Designing a nanobody against bacterial TnpV

A lone tryptophan sits among the glutamates and nonpolar side chains of a mostly helical site on TnpV, the bacterial protein this nanobody targets. All structures and binding effects here are computed predictions, and experiments might show something different.

Target sequence: MAEQIYLTQYGLMAERHWREFLPAMVREMEANGTLMEALFEAQEITLDEMEALTRQLETEQKMTPQQAHDTAWEMIRERYILLPPEES

Starting nanobody: AVQLQASGGGFVQPGGSLRLSCAASGFTFSILAMGWFRQAPGKEREFVSAIFWRSGSAYYADSVKGRFTISRDNSKNTVYLQMNSLRAEDTATYYCAATTRLNVVSLENYDYWGQGTQVTVSS

Modelled complex:
């Protein structure tokens, strides 16, 4: 049960980014006990959106798999993982 | 557009139980969590419970912890709130809500709201 939530590439990236650039949000989530689950949710939705968008770019724009991946990442990376920094 | 329909409210005596349901239509891929909030007359709307959609992890306000259980059925885009050991202070209109943001306890992060369902606990 406790081992059902793992952070992988996107979740670890989000944790590093949020701790550095969104420390107030991290403090709130730690106080609420929601940080790990929020990171996991950000990771999982990013995986879902990346899969959907790369498939679309490959089929509709005839991109190679690598081109589709890189383009999708540019479009998705700031939605959940690389959130805009908090104002100081 | 996401639309939320809450149901299951009613009248109950202290110590009783109710189960609320909230069905989502137009549910989008980007919804990260659903939650329940409540508002008693003359009071501000307050957080009750939330559930992260993908993990199913649940969070509760201290005032309801141990008495209320939130759950979801992903196949029906529906969230439930099982309310046990009800007290007079639980009397309120209960609203379900959905968010695309990651801080799930903050009222201001919820952009999609249902009409509400009345829960009345009276001796």
């Amino acid at each position: 049960m406790a081992e059902q939530i793992y952070l992988t590439q996107y979740g670890l990236m989000a944790e590093r980014h949020w701790r550095e650039f969104l420390p107030a949000m991290v403090r709130e989530m730690e106080a609420n006990g929601t940080l790990m689950e929020a990171l996991f949710e950000a990771q999982e939705i990013t995986l879902d959106e990346m899969e959907a968008l790369t498939r679309q770019l490959e089929t509709e724009q005839k991109m190679t798999p690598q081109q589709a991946h890189d383009t999708a990442w540019e479009m998705i990376r700031e939605r959940y993982i690389l959130l805009p920094p908090e104002e100081s | 557009a996401v639309q939320l329909q809450a149901s299951g409210g009613g009248f109950v005596q202290p110590g009783g139980s109710l189960r609320l349901s909230c069905a989502a239509s137009g549910f989008t891929f980007s919804i990260l969590a659903m939650g329940w909030f409540r508002q008693a007359p003359g009071k501000e709307r307050e957080f009750v419970s939330a559930i992260f959609w993908r993990s199913g992890s649940a969070y509760y306000a201290d005032s309801v912890k141990g008495r209320f259980t939130i759950s979801r059925d992903n196949s029906k885009n529906t969230v439930y709130l099982q309310m046990n050991s009800l007290r007079a202070e639980d009397t309120a209109t209960y609203y379900c809500a959905a968010t695309t943001r990651l801080n799930v306890v903050s009222l201001e992060n919820y952009d999609y709201w249902g009409q509400g369902t009345q829960v009345t606990v009276s001796s």

Numbering runs sequentially along each chain and follows no antibody scheme. At the start, the binder's CDR2 lays Phe52 against target Thr34, Glu37, Ala38 and Glu41, while binder Arg54 forms a salt bridge with target Asp48. In CDR3, Leu102 reaches the target's tryptophan, Trp18. In CDR1, Phe29 rests on target Glu49, and Leu32 on target Glu41, Ile45 and Tyr80. Each mutant is made from and compared with the baseline, meaning the best design so far.

1. F52W is expected to leave affinity about the same. The larger ring still covers target Glu37, Ala38 and Glu41, but it leaves Thr34, and binder Trp53 loses its backbone hydrogen bond to target Glu41. Either aromatic seems able to cover this stretch of helix, and the baseline keeps Phe52.

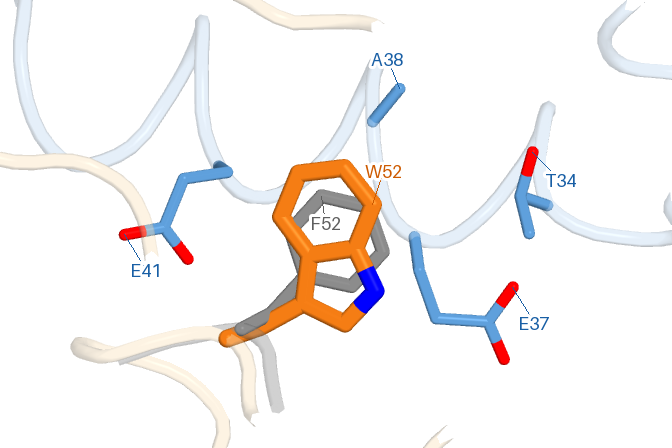
F52W beside target Thr34, Glu37, Ala38 and Glu41, with the old side chain in gray, the new one in orange and target residues in blue. Only one of the repeated predictions is pictured each time, with dashes for its possible hydrogen bonds; the text goes by what most predictions agree on, which may be fewer bonds.

2. S57I/L102F/V105F makes no real difference to predicted affinity. On the target, the new Ile57 adds contact with Thr34, Phe102 adds Met29 and Leu83, and Phe105 trades Asn32 for Met25, Glu28 and Met29. The pose shifts, however, and binder Leu32 comes away from target Glu41 and Ile45. Gains and losses may cancel, and none of the substitutions is kept.

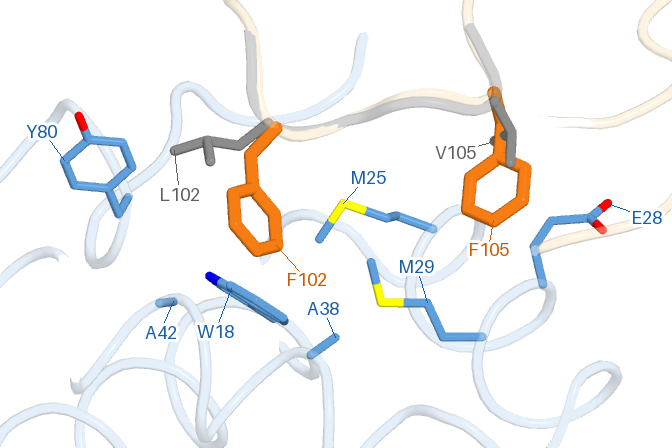
L102F and V105F, with the old binder laid onto the new pose, near target Trp18, Met25, Glu28, Met29, Ala38, Ala42 and Tyr80.

3. Y59W is expected to reduce affinity. In CDR2, Tyr59 lies against target Gly33 and Thr34, whereas tryptophan holds only Thr34. Binder Leu32 and Trp53 also lose their contacts with target Glu41, and binder Phe52 leaves target Thr34. The wider ring may fit poorly here and disturb the rest of the interface, so Tyr59 stays.

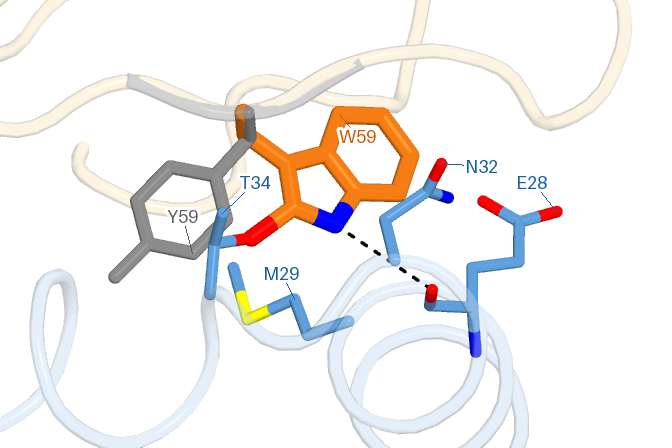
Y59W, with the old binder laid onto the new pose, near target Glu28, Met29, Asn32 and Thr34.

4. With F29K/V105T, modelled affinity is essentially unchanged. Binder Lys29 gives up the ring's contact with target Glu49 and only grazes Ile45. Binder Thr105 stays against target Asn32, and its hydroxyl adds a hydrogen bond that valine cannot make. The effects could be small or could offset each other, and the baseline stands.

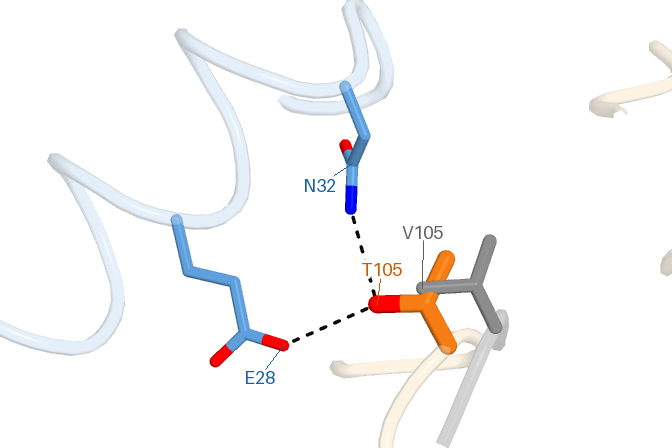
V105T beside target Glu28 and Asn32.

5. R54S is expected to reduce affinity. Binder Arg54 runs along target Glu41, Glu44 and Ile45 and ends in the salt bridge to Asp48. Serine has neither the reach nor the charge for this acidic stretch, which is a likely explanation, although the mutant cannot be placed reliably enough to inspect. Arg54 is retained.

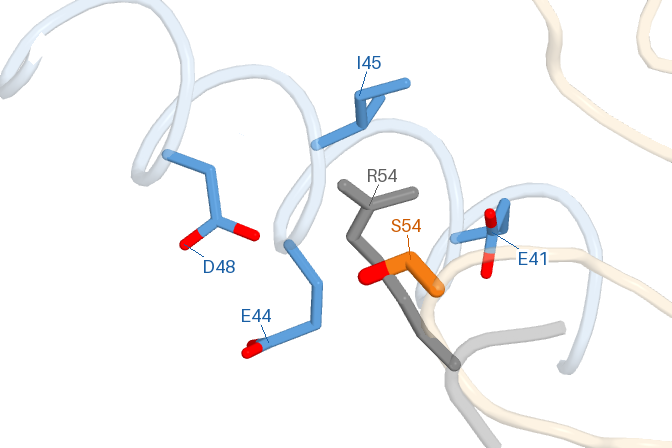
R54S with target Glu41, Glu44, Ile45 and Asp48.

6. F29D/A58T reduces predicted affinity. Binder Asp29 has no lasting contact where phenylalanine meets target Glu49, and binder Thr58 merely brushes target Glu37. Binder Ser55 gains a hydrogen bond to target Glu41, but binder Leu32, Phe52 and Trp53 all lose contacts. Repulsion between aspartate and the acidic surface is plausible, though neither substitution is tested alone. Both are dropped.

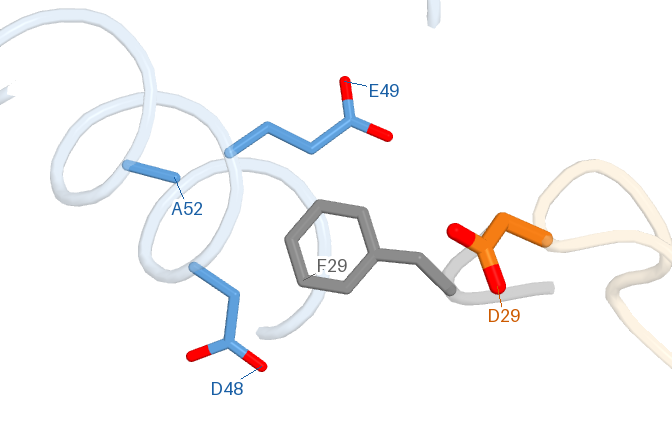
F29D near target Asp48, Glu49 and Ala52.

7. S30D/L32I/S106R is expected to enhance affinity. In CDR3, Ser106 has no stable partner, whereas Arg106 lies against target Glu28 and forms a salt bridge with it. In CDR1, Asp30 remains peripheral, and Ile32 keeps target Glu41 and Ile45 but loses Tyr80. The new charge pair is an appealing explanation, but the gain belongs to the set, which becomes the baseline.

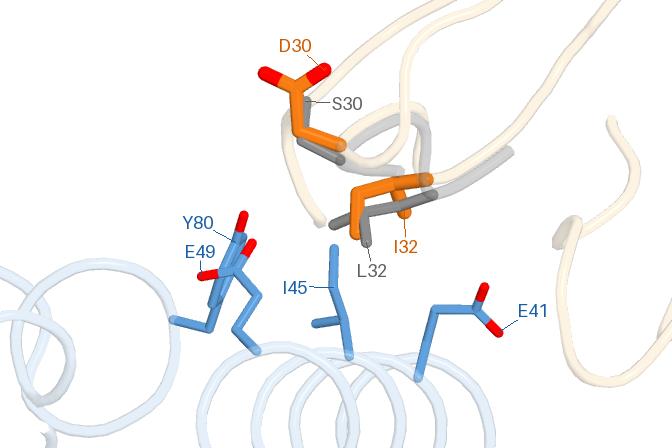
L32I and S30D near target Glu41, Ile45, Glu49 and Tyr80.

8. For S55H, the prediction is reduced affinity. Binder Ser55 touches target Phe40 and makes a backbone hydrogen bond to Glu41. Histidine lies against target Glu37, Phe40 and Glu41 and bonds to the Glu37 backbone, but the backbone bonds from binder residues 53 to 55 to target Glu41 disappear. A small side chain probably lets this loop close around the glutamate, and Ser55 stays.

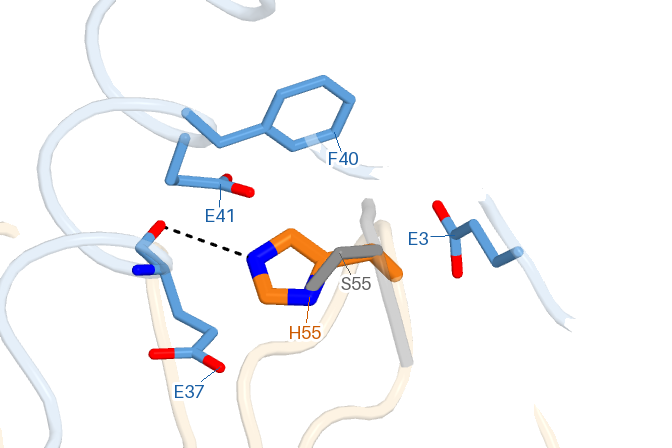
S55H among target Glu3, Glu37, Phe40 and Glu41.

9. W53R/V105L is expected to enhance affinity. Binder Leu105 keeps valine's contact with target Asn32 and extends to Thr34. Binder Arg53 only skims target Glu41, without the backbone hydrogen bond that Trp53 makes. Added packing or a more positive charge near an acidic surface might help, but the contacts do not settle it. Both substitutions join the baseline.

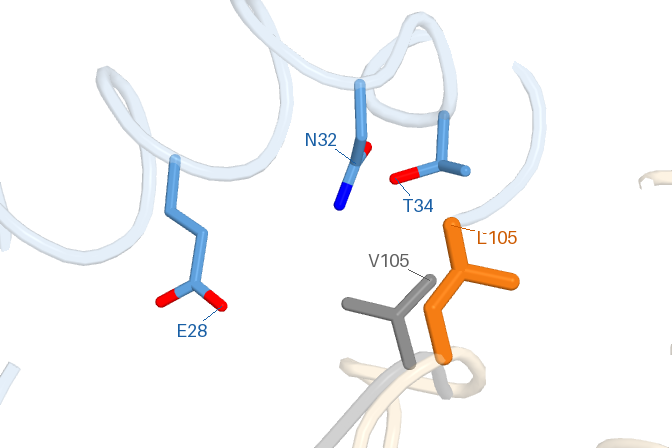
V105L beside target Glu28, Asn32 and Thr34.

10. S55F/Y59R/R106S is expected to reduce affinity sharply, and no reliable pose emerges. In the baseline, binder Ser55 sits against target Glu3, Ile5 and Phe40, binder Tyr59 hydrogen-bonds to target Gly33 and Glu37, and binder Arg106 pairs with target Glu28. Crowding at position 55, loss of the tyrosine ring and loss of the salt bridge could all contribute. The mutant is discarded.

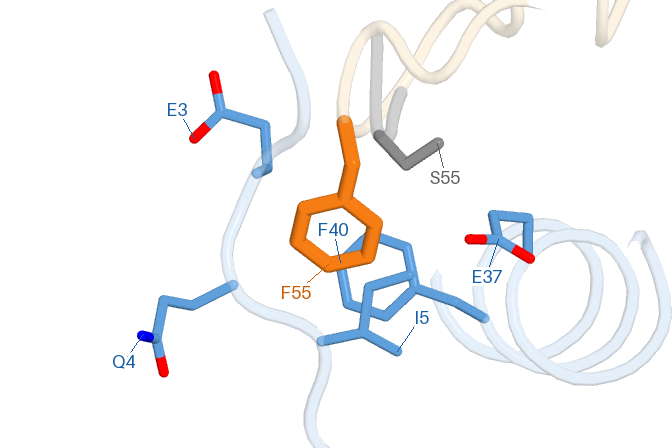
S55F, with the mutant laid onto the baseline pose, near target Glu3, Gln4, Ile5, Glu37 and Phe40.

11. R54S/S55T reduces modelled affinity. Binder Ser54 keeps the backbone hydrogen bond to target Glu41 but loses arginine's packing and its salt bridges to Glu41 and Asp48. Binder Thr55 touches target Phe40, Glu41 and Glu44 and hydrogen-bonds to Glu41, apparently without making up the difference. Together with mutant 5, this suggests that the arginine side chain itself matters. The baseline is unchanged.

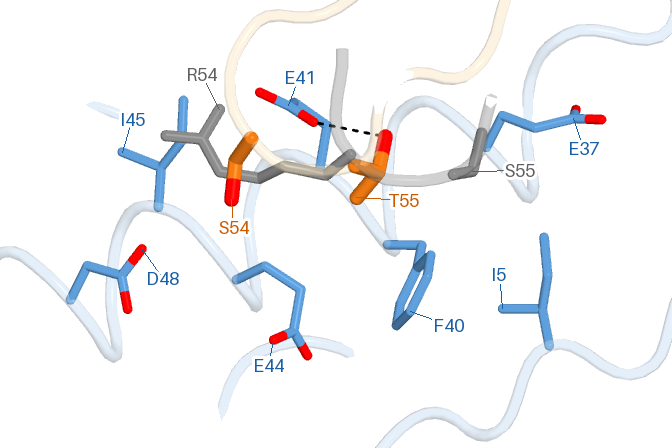
R54S and S55T with target Ile5, Glu37, Phe40, Glu41, Glu44, Ile45 and Asp48.

12. L102F is expected to enhance affinity. In the baseline, binder Leu102 contacts target Trp18, Ala38 and Ala42. Phenylalanine keeps these and adds Glu41 and Tyr80, probably because the small alanines leave room for a ring between the target's aromatics. Binder Arg53 also gains a backbone hydrogen bond to target Glu41, and binder Arg54 a salt bridge to target Glu44. Phe102 is carried forward. The same substitution is part of neutral mutant 2, where its companions or the earlier background may mask the benefit.

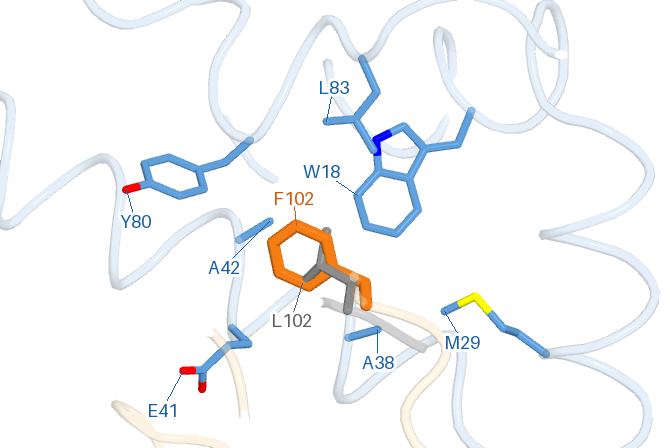
L102F among target Trp18, Met29, Ala38, Glu41, Ala42, Tyr80 and Leu83.

13. With F52I/F102S, predicted affinity is greatly reduced, and the binder cannot be placed with confidence. The mutant removes both the ring over target Glu37, Ala38 and Glu41 and the ring beside target Trp18 and Tyr80. This presumably strips away much of the central packing, though the serine's own share is unknown. Both phenylalanines stay.

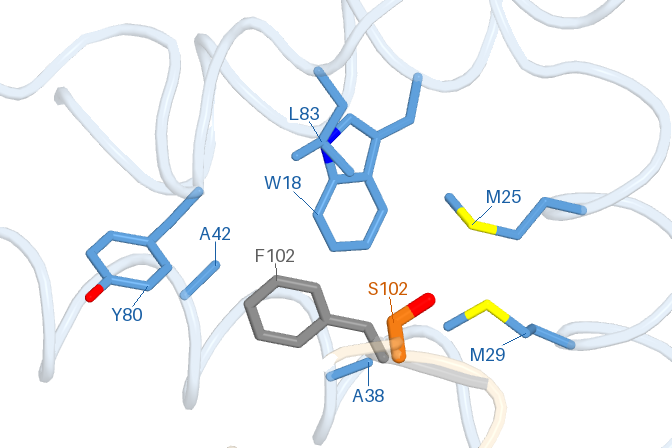
F102S, with the mutant laid onto the baseline pose, near target Trp18, Met25, Met29, Ala38, Ala42, Tyr80 and Leu83.

14. E108G leaves expected affinity about where it is. Neither glutamate nor glycine at this CDR3 position makes a lasting contact with the target. Removing a negative charge away from the contact surface seems to offer little, even against an acidic site, and the baseline keeps Glu108.

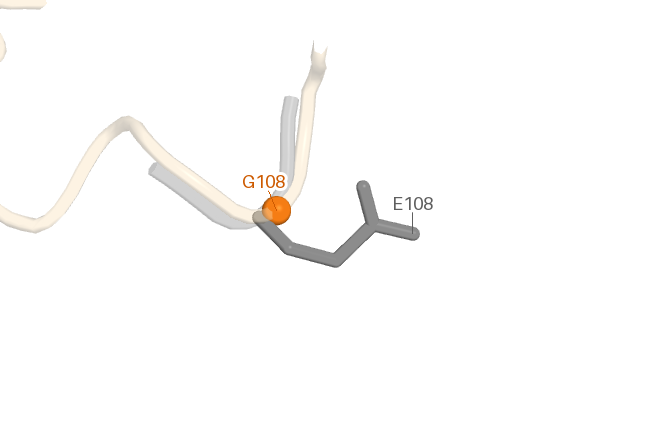
E108G, with no target residue close enough to be drawn.

15. F52K/S57H is expected to reduce affinity by a wide margin. Binder Phe52 covers target Glu37, Ala38 and Glu41 in the baseline, and binder Ser57 touches target Glu37, but the mutant has no dependable pose to compare. Lysine might look suited to the glutamates, yet a flat ring probably matches Ala38 and their nonpolar stems better. His57 may also contribute, and neither substitution is kept.

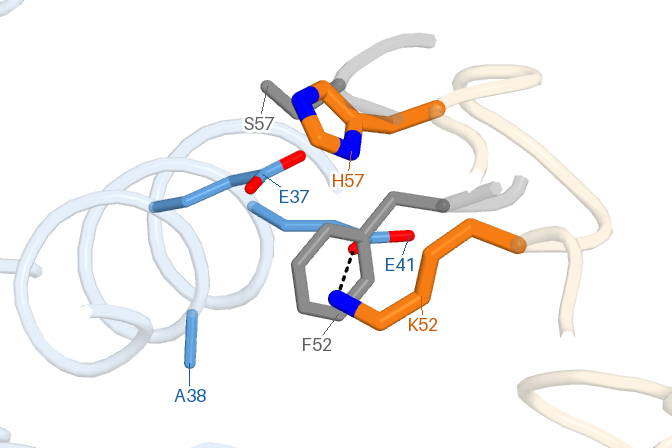
F52K and S57H near target Glu37, Ala38 and Glu41.

16. F52I is expected to reduce affinity severely. Replacing the ring over target Glu37, Ala38 and Glu41 is enough by itself to leave the pose uncertain. Isoleucine is nonpolar but shorter and branched, so hydrophobicity alone appears insufficient. Since tryptophan is tolerated, the position seems to need a broad aromatic face, and Phe52 stays.

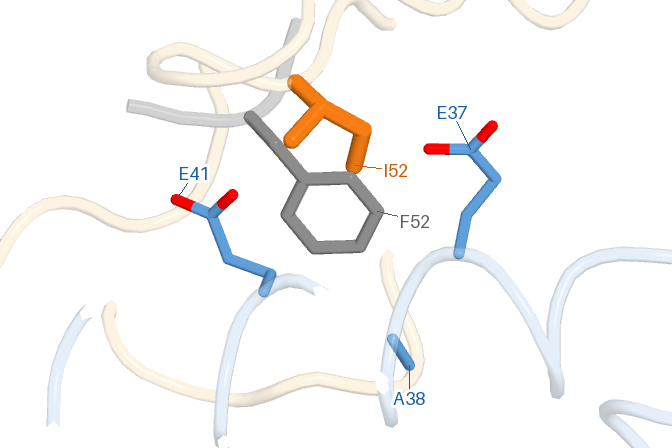
F52I beside target Glu37, Ala38 and Glu41.

The best design overall is mutant 12, which carries S30D/L32I/W53R/L102F/V105L/S106R relative to the start. Its predicted affinity is far better than that of the starting nanobody, and its interface is modelled with confidence.

Final nanobody: AVQLQASGGGFVQPGGSLRLSCAASGFTFDIIAMGWFRQAPGKEREFVSAIFRRSGSAYYADSVKGRFTISRDNSKNTVYLQMNSLRAEDTATYYCAATTRFNVLRLENYDYWGQGTQVTVSS

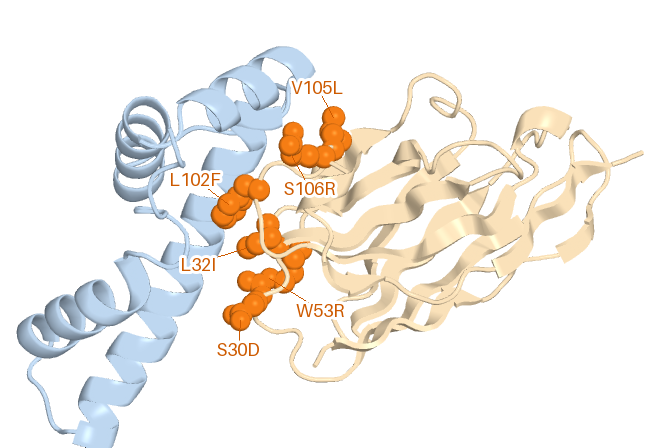
The whole final complex, with the target in pale blue, the binder in pale orange and the side chains that differ from the start as orange spheres.

Against this target, the predictions favor aromatic anchors flanked by positive charge. Binder position 52 needs a ring over target Glu37, Ala38 and Glu41, and position 102 does better with phenylalanine than leucine beside target Trp18, Ala42 and Tyr80. Arginine at binder position 54 reaches target Glu44 and Asp48, while a small Ser55 appears to let the CDR2 backbone bond to target Glu41. Tyrosine suits position 59, next to target Thr34. Binder Arg106, paired with target Glu28, and binder Leu105, against target Asn32 and Thr34, are also favored, though only as parts of combined substitutions.

The predictions argue most strongly against losing the ring at binder position 52. They also disfavor serine at 54, bulky rings at 55 and tryptophan at 59. Extra bulk seems to help where it fills available space and leaves the CDR2 hydrogen bonds to target Glu41 in place.